Engineer: The target is a VOC domain-containing protein from Paenibacillus: MTGAKHGEIARRSGELKEPRLVIRVDDVEGMIERIMQSGGKIIKQRTEIAEIGMVYASFEDTEGNIVNIVGDM

The starting nanobody, numbered sequentially like the target, is: QVQLQESGGGLVQAGDSLRLSCAASGRTSSLLGMGWFRQAPGKEREFVAGINSGSGRTHYADFVKGRFTISRDNVKNTVYLQMNSLKPEDTAVYYCAAIDAALLQLGASSLMYWGQGTQVTVSS

Predicted starting complex, target first:
């Protein structure tokens, strides 16, 4: 439910003022390595969603954007 | 956001079958998968079965041992849990869950939406 806890993020026209990309990839492990080698900074380490056989991770790129990658295990 | 509507619970005898349904509505295009969890009185909620929306692959907790089958109707955005050979130990509230990539986009700490639960009671 959106709108109930607006205090923690204060709804502005830019609720996603720092939008978080979600990228579906075939090889999450390989993408993690490439992002790290390109200077990305881990925000959330590889996390399994075992219930559906998937993994995800989150990074901050060199321009400060939050990038989430998700894919099958 | 996603809304989940569960149905199909009830009171049955050991050895019987039940089929649970969970219809997803709202913004369903970003769902990664759906699944079922259950919670018996005094116990923690535990995973039962899940299905990947993309690949269609299914995943089961060990205690299922082939007795339950999860399936999905992609047109209706509905998942089912066929429960066969029910045992008194299966007595629990069964919760549908949807795993949603959009929650990553919003920075949420959890990727799951939950249904209200449906009671399954198996008498001996």
């Amino acid at each position: 439910m959106t709108g109930a806890k607006h205090g923690e993020i204060a709804r502005r026209s830019g609720e996603l003022k720092e939008p978080r990309l979600v990228i579906r990839v075939d090889d999450v492990e390989g993408m993690i390595e490439r992002i790290m080698q390109s200077g990305g900074k881990i925000i959330k380490q590889r996390t399994e969603i075992a219930e559906i056989g998937m993994v995800y991770a989150s990074f901050e790129d060199t321009e400060g954007n939050i990038v989430n990658i998700v894919g099958d295990m | 956001q996603v809304q989940l509507q569960e149905s199909g619970g009830g009171l049955v005898q050991a050895g019987d079958s039940l089929r649970l349904s969970c219809a997803a509505s709202g913004r369903t295009s970003s769902l990664l998968g759906m699944g079922w969890f259950r919670q018996a009185p005094g116990k923690e909620r535990e995973f039962v079965a899940g299905i990947n929306s993309g690949s269609g692959r299914t995943h089961y907790a060990d205690f299922v041992k082939g007795r339950f089958t999860i399936s999905r109707d992609n047109v209706k955005n509905t998942v089912y849990l066929q429960m066969n050979s029910l045992k008194p130990e299966d007595t629990a509230v069964y919760y549908c869950a949807a795993i949603d990539a959009a929650l990553l986009q919003l920075g949420a700490s959890s990727l799951m939406y939950w249904g209200q639960g449906t009671q399954v009671t198996v008498s001996s």

Analyst: All structures here are predicted, and effects on binding are computed from their interfaces rather than measured.

Engineer: What happens with Leu104Met and Leu106Phe in the binder's CDR3?

Analyst: Leu104 rests on target Val22, Tyr56 and Asn68, with a backbone hydrogen bond to Asn68, while Leu106 grazes target Leu16. Predicted binding is essentially unchanged, so the parent stays. Met104 adds target Val70 but loses the hydrogen bond, and Phe106 finds no lasting partner.

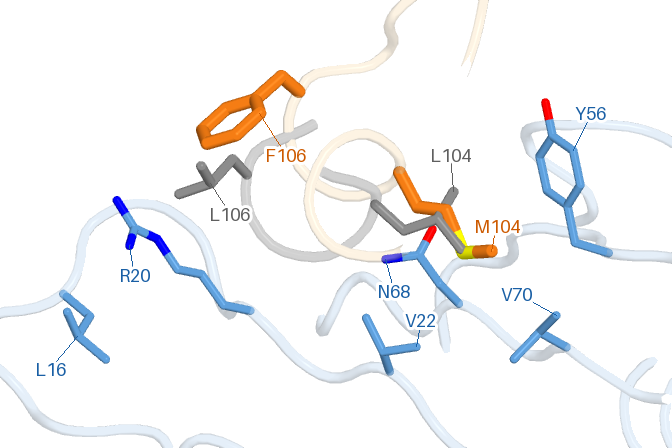
Leu104Met and Leu106Phe near target Leu16, Val22, Tyr56 and Asn68, with old side chains gray, new ones orange and target residues blue. These views use one predicted model apiece and draw its polar contacts as dashes; a bond that most other predictions lack is treated as absent in the text.

Engineer: And Ser29Phe in CDR1 with Ser55Asn in CDR2?

Analyst: Ser29 has no stable contact, and Ser55 only brushes target Asp72. Predicted affinity is far lower. No reliable pose emerges, so contacts cannot explain the loss.

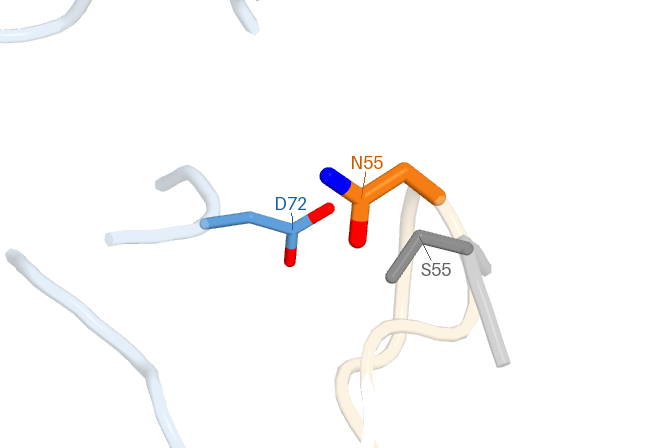
Ser55Asn beside target Asp72.

Engineer: How about Gly54Asn in CDR2 and Met112Trp in CDR3?

Analyst: Gly54 lacks a steady partner, while Met112 lightly touches target Glu51. The design scores about level with the parent, which stays. Asn54 meets target Arg24 and Trp112 lies against Glu51, but the binder shifts and its Leu104 loses target Val22 and the bond to Asn68. Gains and losses may cancel.

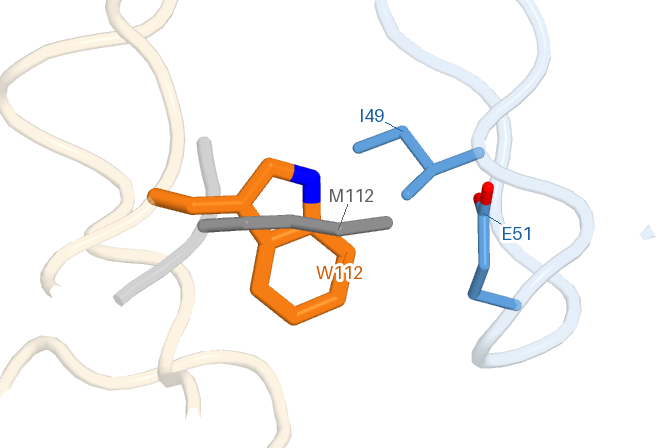
Met112Trp with target Ile49 and Glu51.

Engineer: What do Leu104Ile and Leu106Lys do?

Analyst: They replace the leucine on target Val22, Tyr56 and Asn68 and the one skimming Leu16. The pair is computed to be neutral and is not kept. Ile104 loses Val22 and the backbone bond, while Lys106 grazes target Arg20. New contacts from binder Gln105 to Arg20 and Met112 to target Glu51 may compensate.

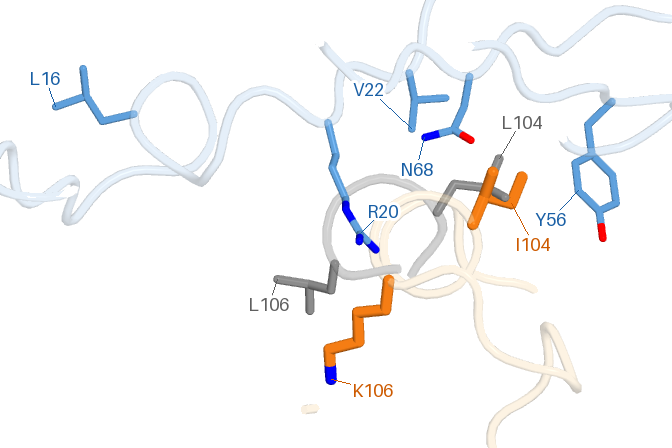
Leu104Ile and Leu106Lys near target Arg20, Val22, Tyr56 and Asn68.

Engineer: Suppose Ser29Phe comes with Gly54Arg?

Analyst: Neither original residue touches the target consistently. Predicted binding is greatly reduced, and the binder cannot be placed with confidence. Both designs containing Phe29 behave this way, which casts suspicion on a bulky ring there, though that edit is never isolated.

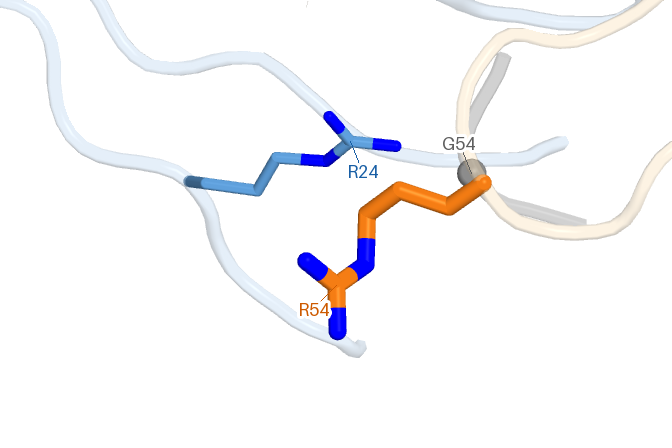
Gly54Arg near target Arg24, with the variant laid onto the parent's pose.

Engineer: And Gly54Arg with Leu111Trp in CDR3?

Analyst: Gly54 has no regular partner, and Leu111 sits against target Ile49 and Tyr56. This design scores above the parent and replaces it. Trp111 lies on target Glu51 and Ile52 in a shifted pose. Binder Leu32 gains target Val70, and binder Ala101 gains Val22 and a backbone bond to Asn68, although CDR2 loses two hydrogen bonds. Arg54 approaches the like-charged target Arg24, so the repacking plausibly outweighs some repulsion.

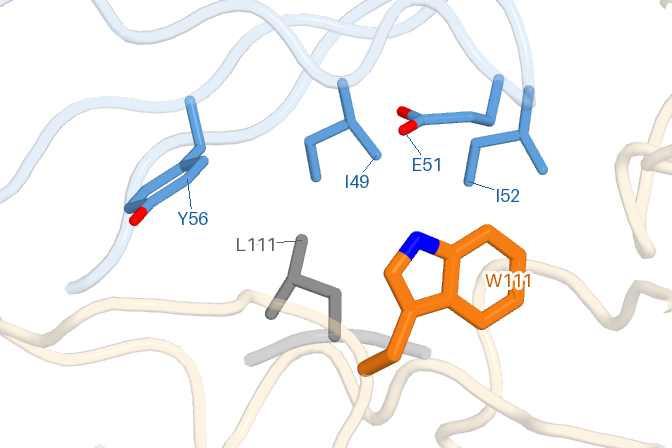
Leu111Trp among target Ile49, Glu51, Ile52 and Tyr56.

Engineer: On that parent, what about Asn52Met in CDR2 and Ile99Val in CDR3?

Analyst: Asn52 hydrogen-bonds to the backbone of target Ile52, and Ile99 contacts target Ile49 and Ile52. The pair is computed to be unfavorable. Met52 touches target Met54, but its side chain cannot donate a hydrogen bond. Val99 keeps both partners, making the lost bond the likelier cause.

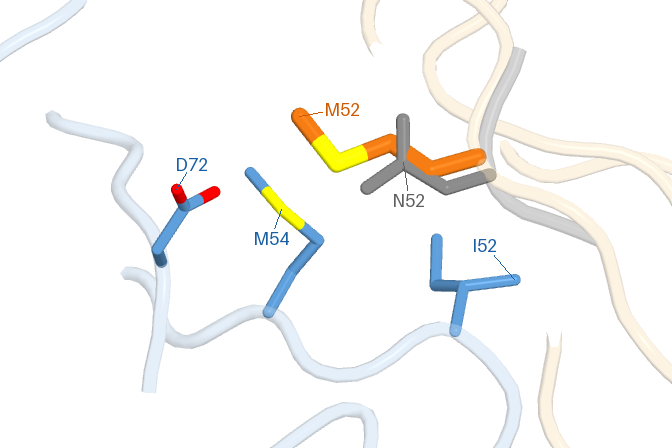
Asn52Met with target Ile52, Met54 and Asp72.

Engineer: How do the CDR3 edits Ala102Glu and Ser110Tyr fare?

Analyst: Ala102 touches target Pro19 and bonds backbone to backbone with Arg20, while Ser110 meets target Ile49. Predicted affinity is about the same, so neither is kept. Glu102 adds target Val22 and Tyr110 hydrogen-bonds to target Glu51, but binder Trp111 loses target Ile52, perhaps offsetting them.

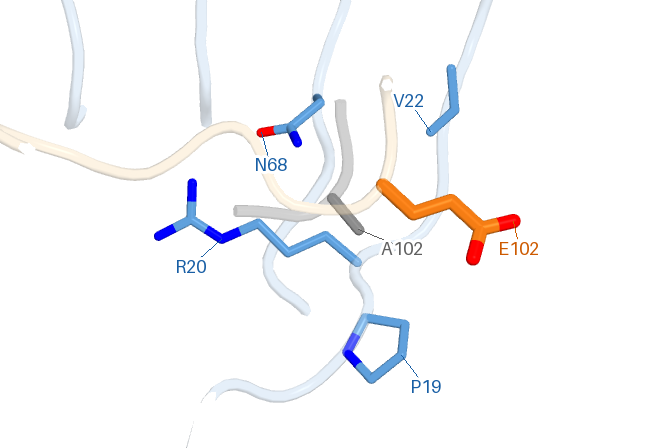
Ala102Glu near target Pro19, Arg20 and Val22.

Engineer: What about Asn52Arg with Leu106Asp?

Analyst: Asn52 bonds to the backbone of target Ile52, and Leu106 has no stable contact. Predicted binding is improved, and both edits carry forward. Arg52 bonds to the backbones of target Ile52 and Gly53, leans on Met54 and forms a salt bridge with Asp72. Asp106 forms another with target Lys44. Complementary charge probably helps, though the two contributions cannot be separated.

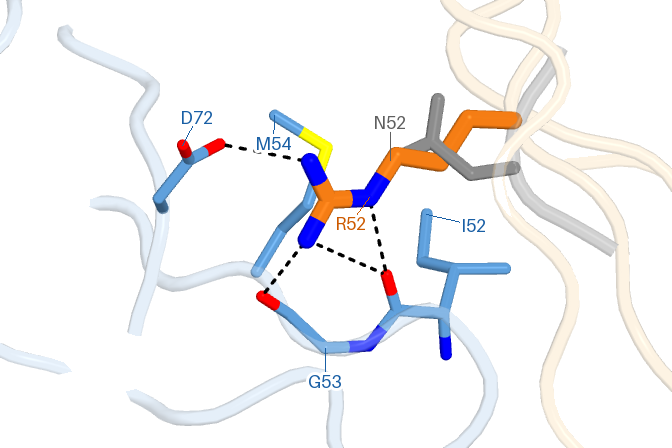
Asn52Arg with target Ile52, Gly53, Met54 and Asp72.

Engineer: Then Arg52Tyr and Trp111Arg?

Analyst: Arg52 holds that polar network, and Trp111 covers target Glu51 and Ile52. The design scores far below the parent, with no dependable pose. Tyrosine cannot form the salt bridge and arginine lacks tryptophan's broad nonpolar face, so either could be responsible.

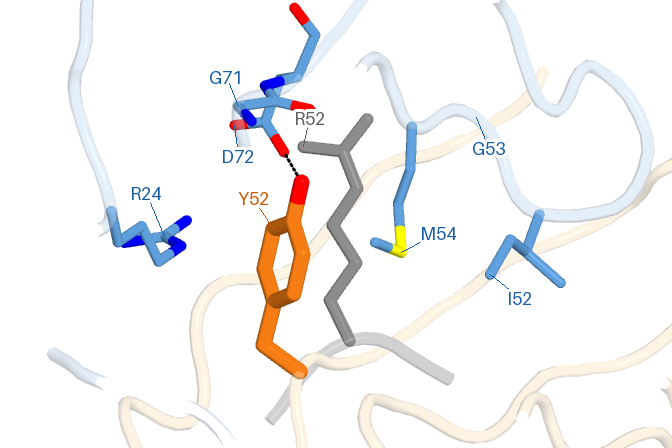
Arg52Tyr near target Ile52, Gly53, Met54 and Asp72.

Engineer: What follows from Leu32Phe in CDR1 with Arg54Asn?

Analyst: Leu32 nestles against target Ile52, Met54 and Val70, and Arg54 lies against target Arg24. Predicted affinity is much lower. Phe32 trades Ile52 for Arg24, which Asn54 scarcely reaches, and CDR3 loses contacts with target Lys17 and Tyr56. The ring may fit poorly, or Arg54's packing may matter despite its charge.

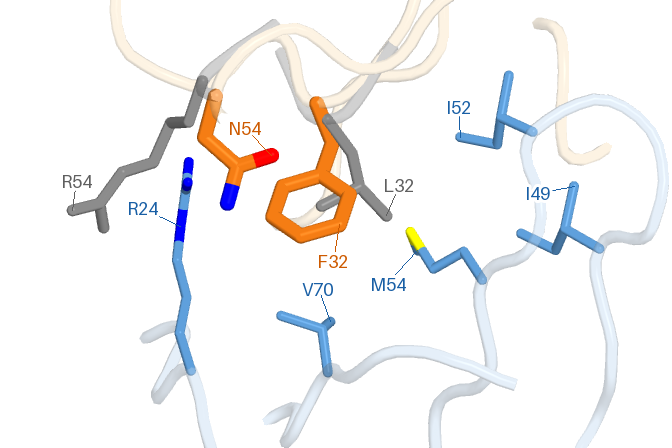
Leu32Phe and Arg54Asn with target Arg24, Ile52, Met54 and Val70.

Engineer: And Leu32Asp with Leu103Pro in CDR3?

Analyst: Leu32 occupies that same nonpolar patch, while Leu103 contacts target Lys17 and Pro19. Predicted binding is reduced. Asp32 gains a salt bridge to target Arg24 but gives up Ile52 and Val70. Pro103 makes only glancing contacts, and binder Arg52 loses its bonds to the target backbone. One new charge pair apparently cannot repay those losses.

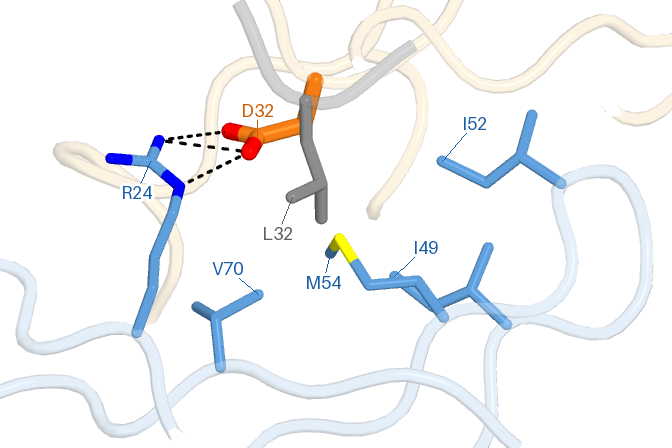
Leu32Asp near target Arg24, Ile52, Met54 and Val70.

Engineer: What if Arg52Asn, Ala102Ile, Gln105Ala and Asp106Leu come together?

Analyst: Arg52 and Asp106 pair with target Asp72 and Lys44, Ala102 bonds to target Arg20, and Gln105 touches target Lys17 and bonds through its backbone to Tyr56. The combination is computed to be strongly unfavorable. Both salt bridges and both CDR3 bonds disappear as the pose moves, leaving Ile102 on target Ala10 and Leu106 on target Arg12 and Arg20. The loop seems displaced, with no single edit clearly to blame.

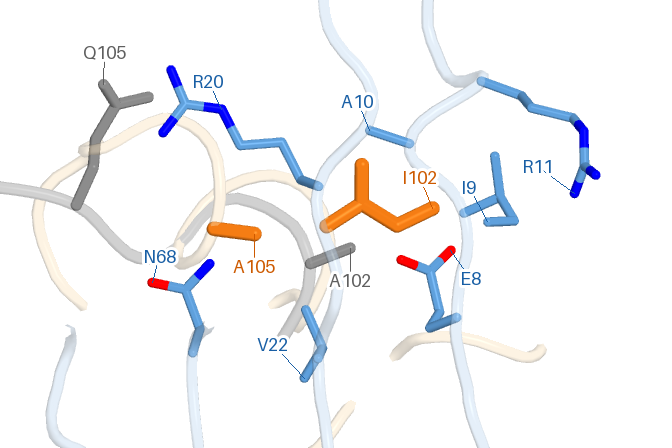
Ala102Ile and Gln105Ala near target Ala10, Arg20, Val22 and Asn68, with the parent laid onto the new pose.

Engineer: How about Gly50Val, Ile51Ala and Arg52Ile in CDR2, plus Leu104Met?

Analyst: Gly50 and Ile51 skim target Ile52, and Arg52 makes its polar network. Leu104 touches target Ile49 and Tyr56, with backbone bonds to Arg20 and Asn68. Predicted binding is sharply reduced. Met104 preserves those contacts, but binder Ile52 only rests on target Ile52 in an altered pose. Losing polar bonds there may be costly, even though binder Arg57 takes over the salt bridge to target Asp72.

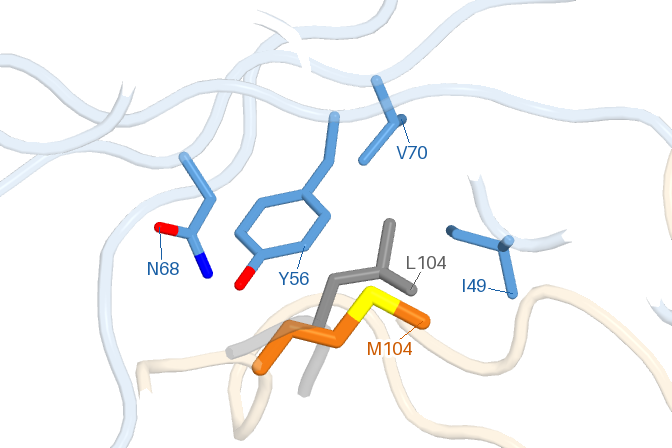
Leu104Met with target Ile49, Tyr56, Asn68 and Val70.

Engineer: What comes of Arg52Asn, Ala102Arg, Ser110Val and Tyr113Ile?

Analyst: Arg52 engages target Ile52, Gly53, Met54 and Asp72. Ala102 meets target Pro19 and Arg20, Ser110 meets target Ile49, and Tyr113 in CDR3 has no steady partner. Predicted affinity is higher, making this the parent. In a shifted pose, Asn52 hydrogen-bonds to target Asp72 and the Ile52 backbone. Arg102 adds target Val22, Val110 adds target Tyr56, and Ile113 remains unengaged. Broader nonpolar contact, with hydrogen bonding retained at binder position 52, may explain the joint gain.

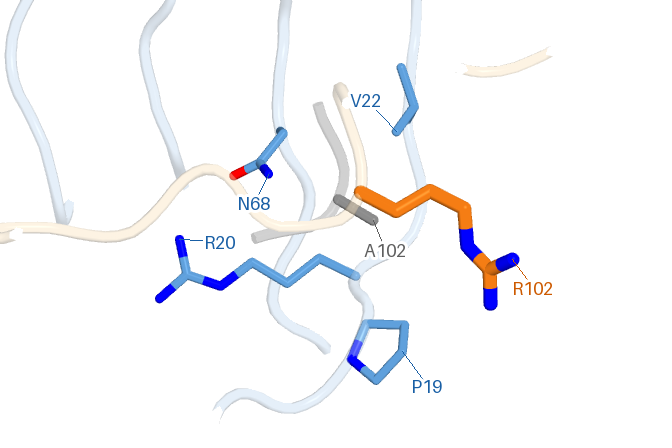
Ala102Arg beside target Pro19, Arg20 and Val22.

Engineer: And Leu32Phe with Gly107Asp in CDR3?

Analyst: Leu32 now touches target Met54 and Val70, and Gly107 brushes target Lys44. The design scores below the parent. Phe32 adds target Val22, while Asp107 forms no lasting contact. The contacts do not explain the drop, though all three designs replacing Leu32 lose ground.

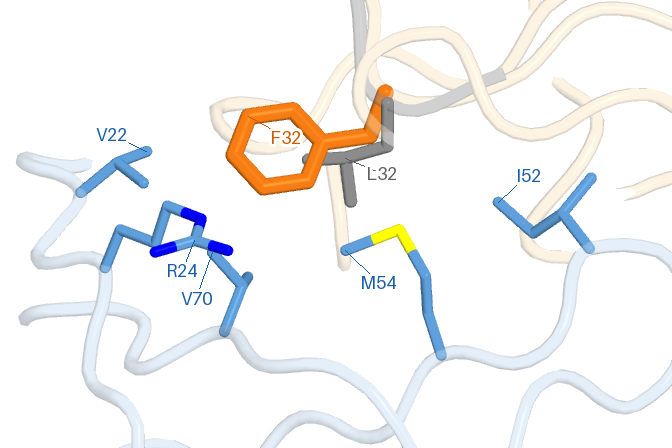
Leu32Phe among target Val22, Met54 and Val70.

Engineer: What about Gly50Asn, Ala101Tyr, Gln105Ser and Asp106Trp?

Analyst: Gly50 grazes target Glu51 and Ile52, and Ala101 contacts target Val22 and Asn68. Gln105 rests on target Lys17 and Arg20, and Asp106 on target Lys44. The set is computed to be highly unfavorable and yields no trustworthy pose. Larger side chains might crowd the interface, but that is conjecture.

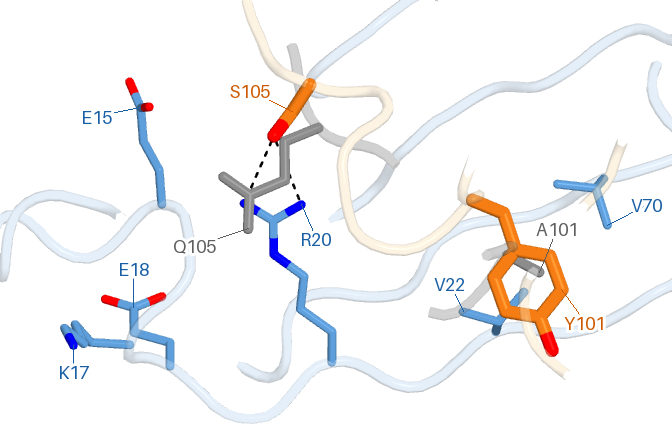
Ala101Tyr and Gln105Ser near target Lys17, Arg20, Val22 and Val70.

Engineer: How do Asn52Ile and Leu104Asp compare?

Analyst: Asn52 bonds to target Ile52 and Asp72, while Leu104 lies on target Tyr56 with backbone bonds to Arg20 and Asn68. Predicted affinity is far lower, and the binder's placement is uncertain. Removing a hydrogen-bonding side chain and putting a charge against an aromatic surface could each contribute.

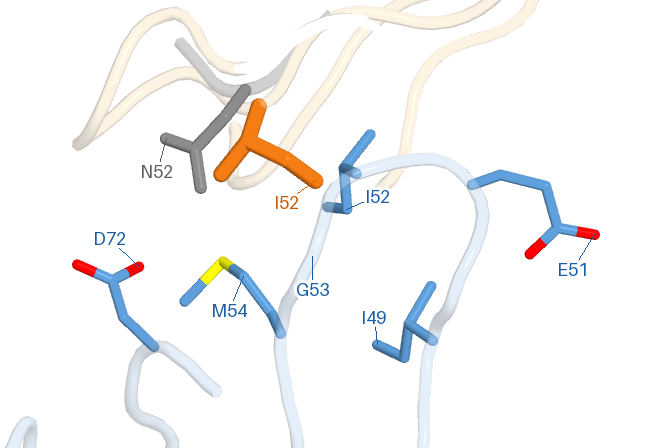
Asn52Ile near target Ile52, Met54 and Asp72, with the variant laid onto the parent's pose.

Engineer: And Arg57Lys in CDR2 with Leu104Ala?

Analyst: Arg57 lightly touches target Gly53 and Met73, and Leu104 holds target Arg20, Tyr56 and Asn68. Predicted binding is reduced. Lys57 has no stable partner, Ala104 only grazes Arg20, and the binder shifts, separating its Asp106 from target Lys44. Alanine is probably too small to seat the loop, although the lysine may share the blame.

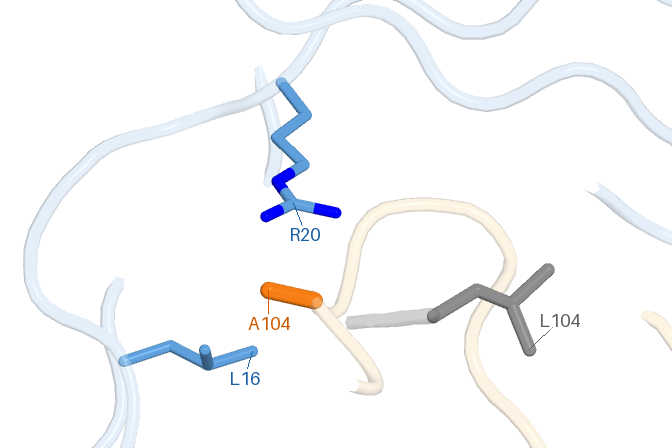
Leu104Ala near target Leu16 and Arg20, with the parent laid onto the new pose.

Engineer: Which design is best overall?

Analyst: It carries Gly54Arg, Ala102Arg, Leu106Asp, Ser110Val, Leu111Trp and Tyr113Ile, with position 52 back to asparagine. Its predicted binding is greatly improved over the start, and its interface is modelled with confidence.

Its sequence is: QVQLQESGGGLVQAGDSLRLSCAASGRTSSLLGMGWFRQAPGKEREFVAGINSRSGRTHYADFVKGRFTISRDNVKNTVYLQMNSLKPEDTAVYYCAAIDARLLQDGASVWMIWGQGTQVTVSS

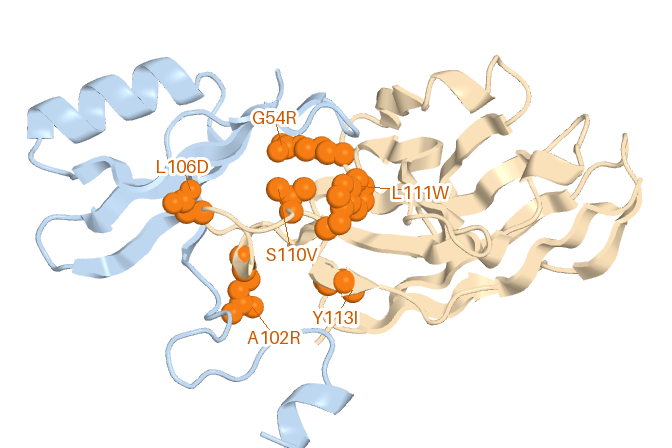
The final complex, with the target pale blue, the binder pale orange and side chains that differ from the start as orange spheres.

Engineer: What does this target want from a binder?

Analyst: The predictions favor a CDR3 whose backbone at 101, 102 and 104 hydrogen-bonds to target Arg20 and Asn68. Position 104 suits a sizeable nonpolar side chain against target Tyr56, with leucine, methionine and isoleucine comparable in the starting background. Around it, they favor Ala101 and Arg102 on target Val22, Val110 on target Ile49 and Tyr56, Trp111 on target Glu51, and Asp106 near target Lys44.

In the other loops, they favor Leu32 on target Met54 and Val70, and a hydrogen-bond donor at 52, asparagine or arginine, facing target Asp72 and the Ile52 backbone. Binder Arg54 is tolerated beside target Arg24.

They argue against phenylalanine at binder position 29, phenylalanine or aspartate at 32, nonpolar or aromatic residues at 52, and alanine or aspartate at 104. Every design combines edits, so each single-position preference remains an inference.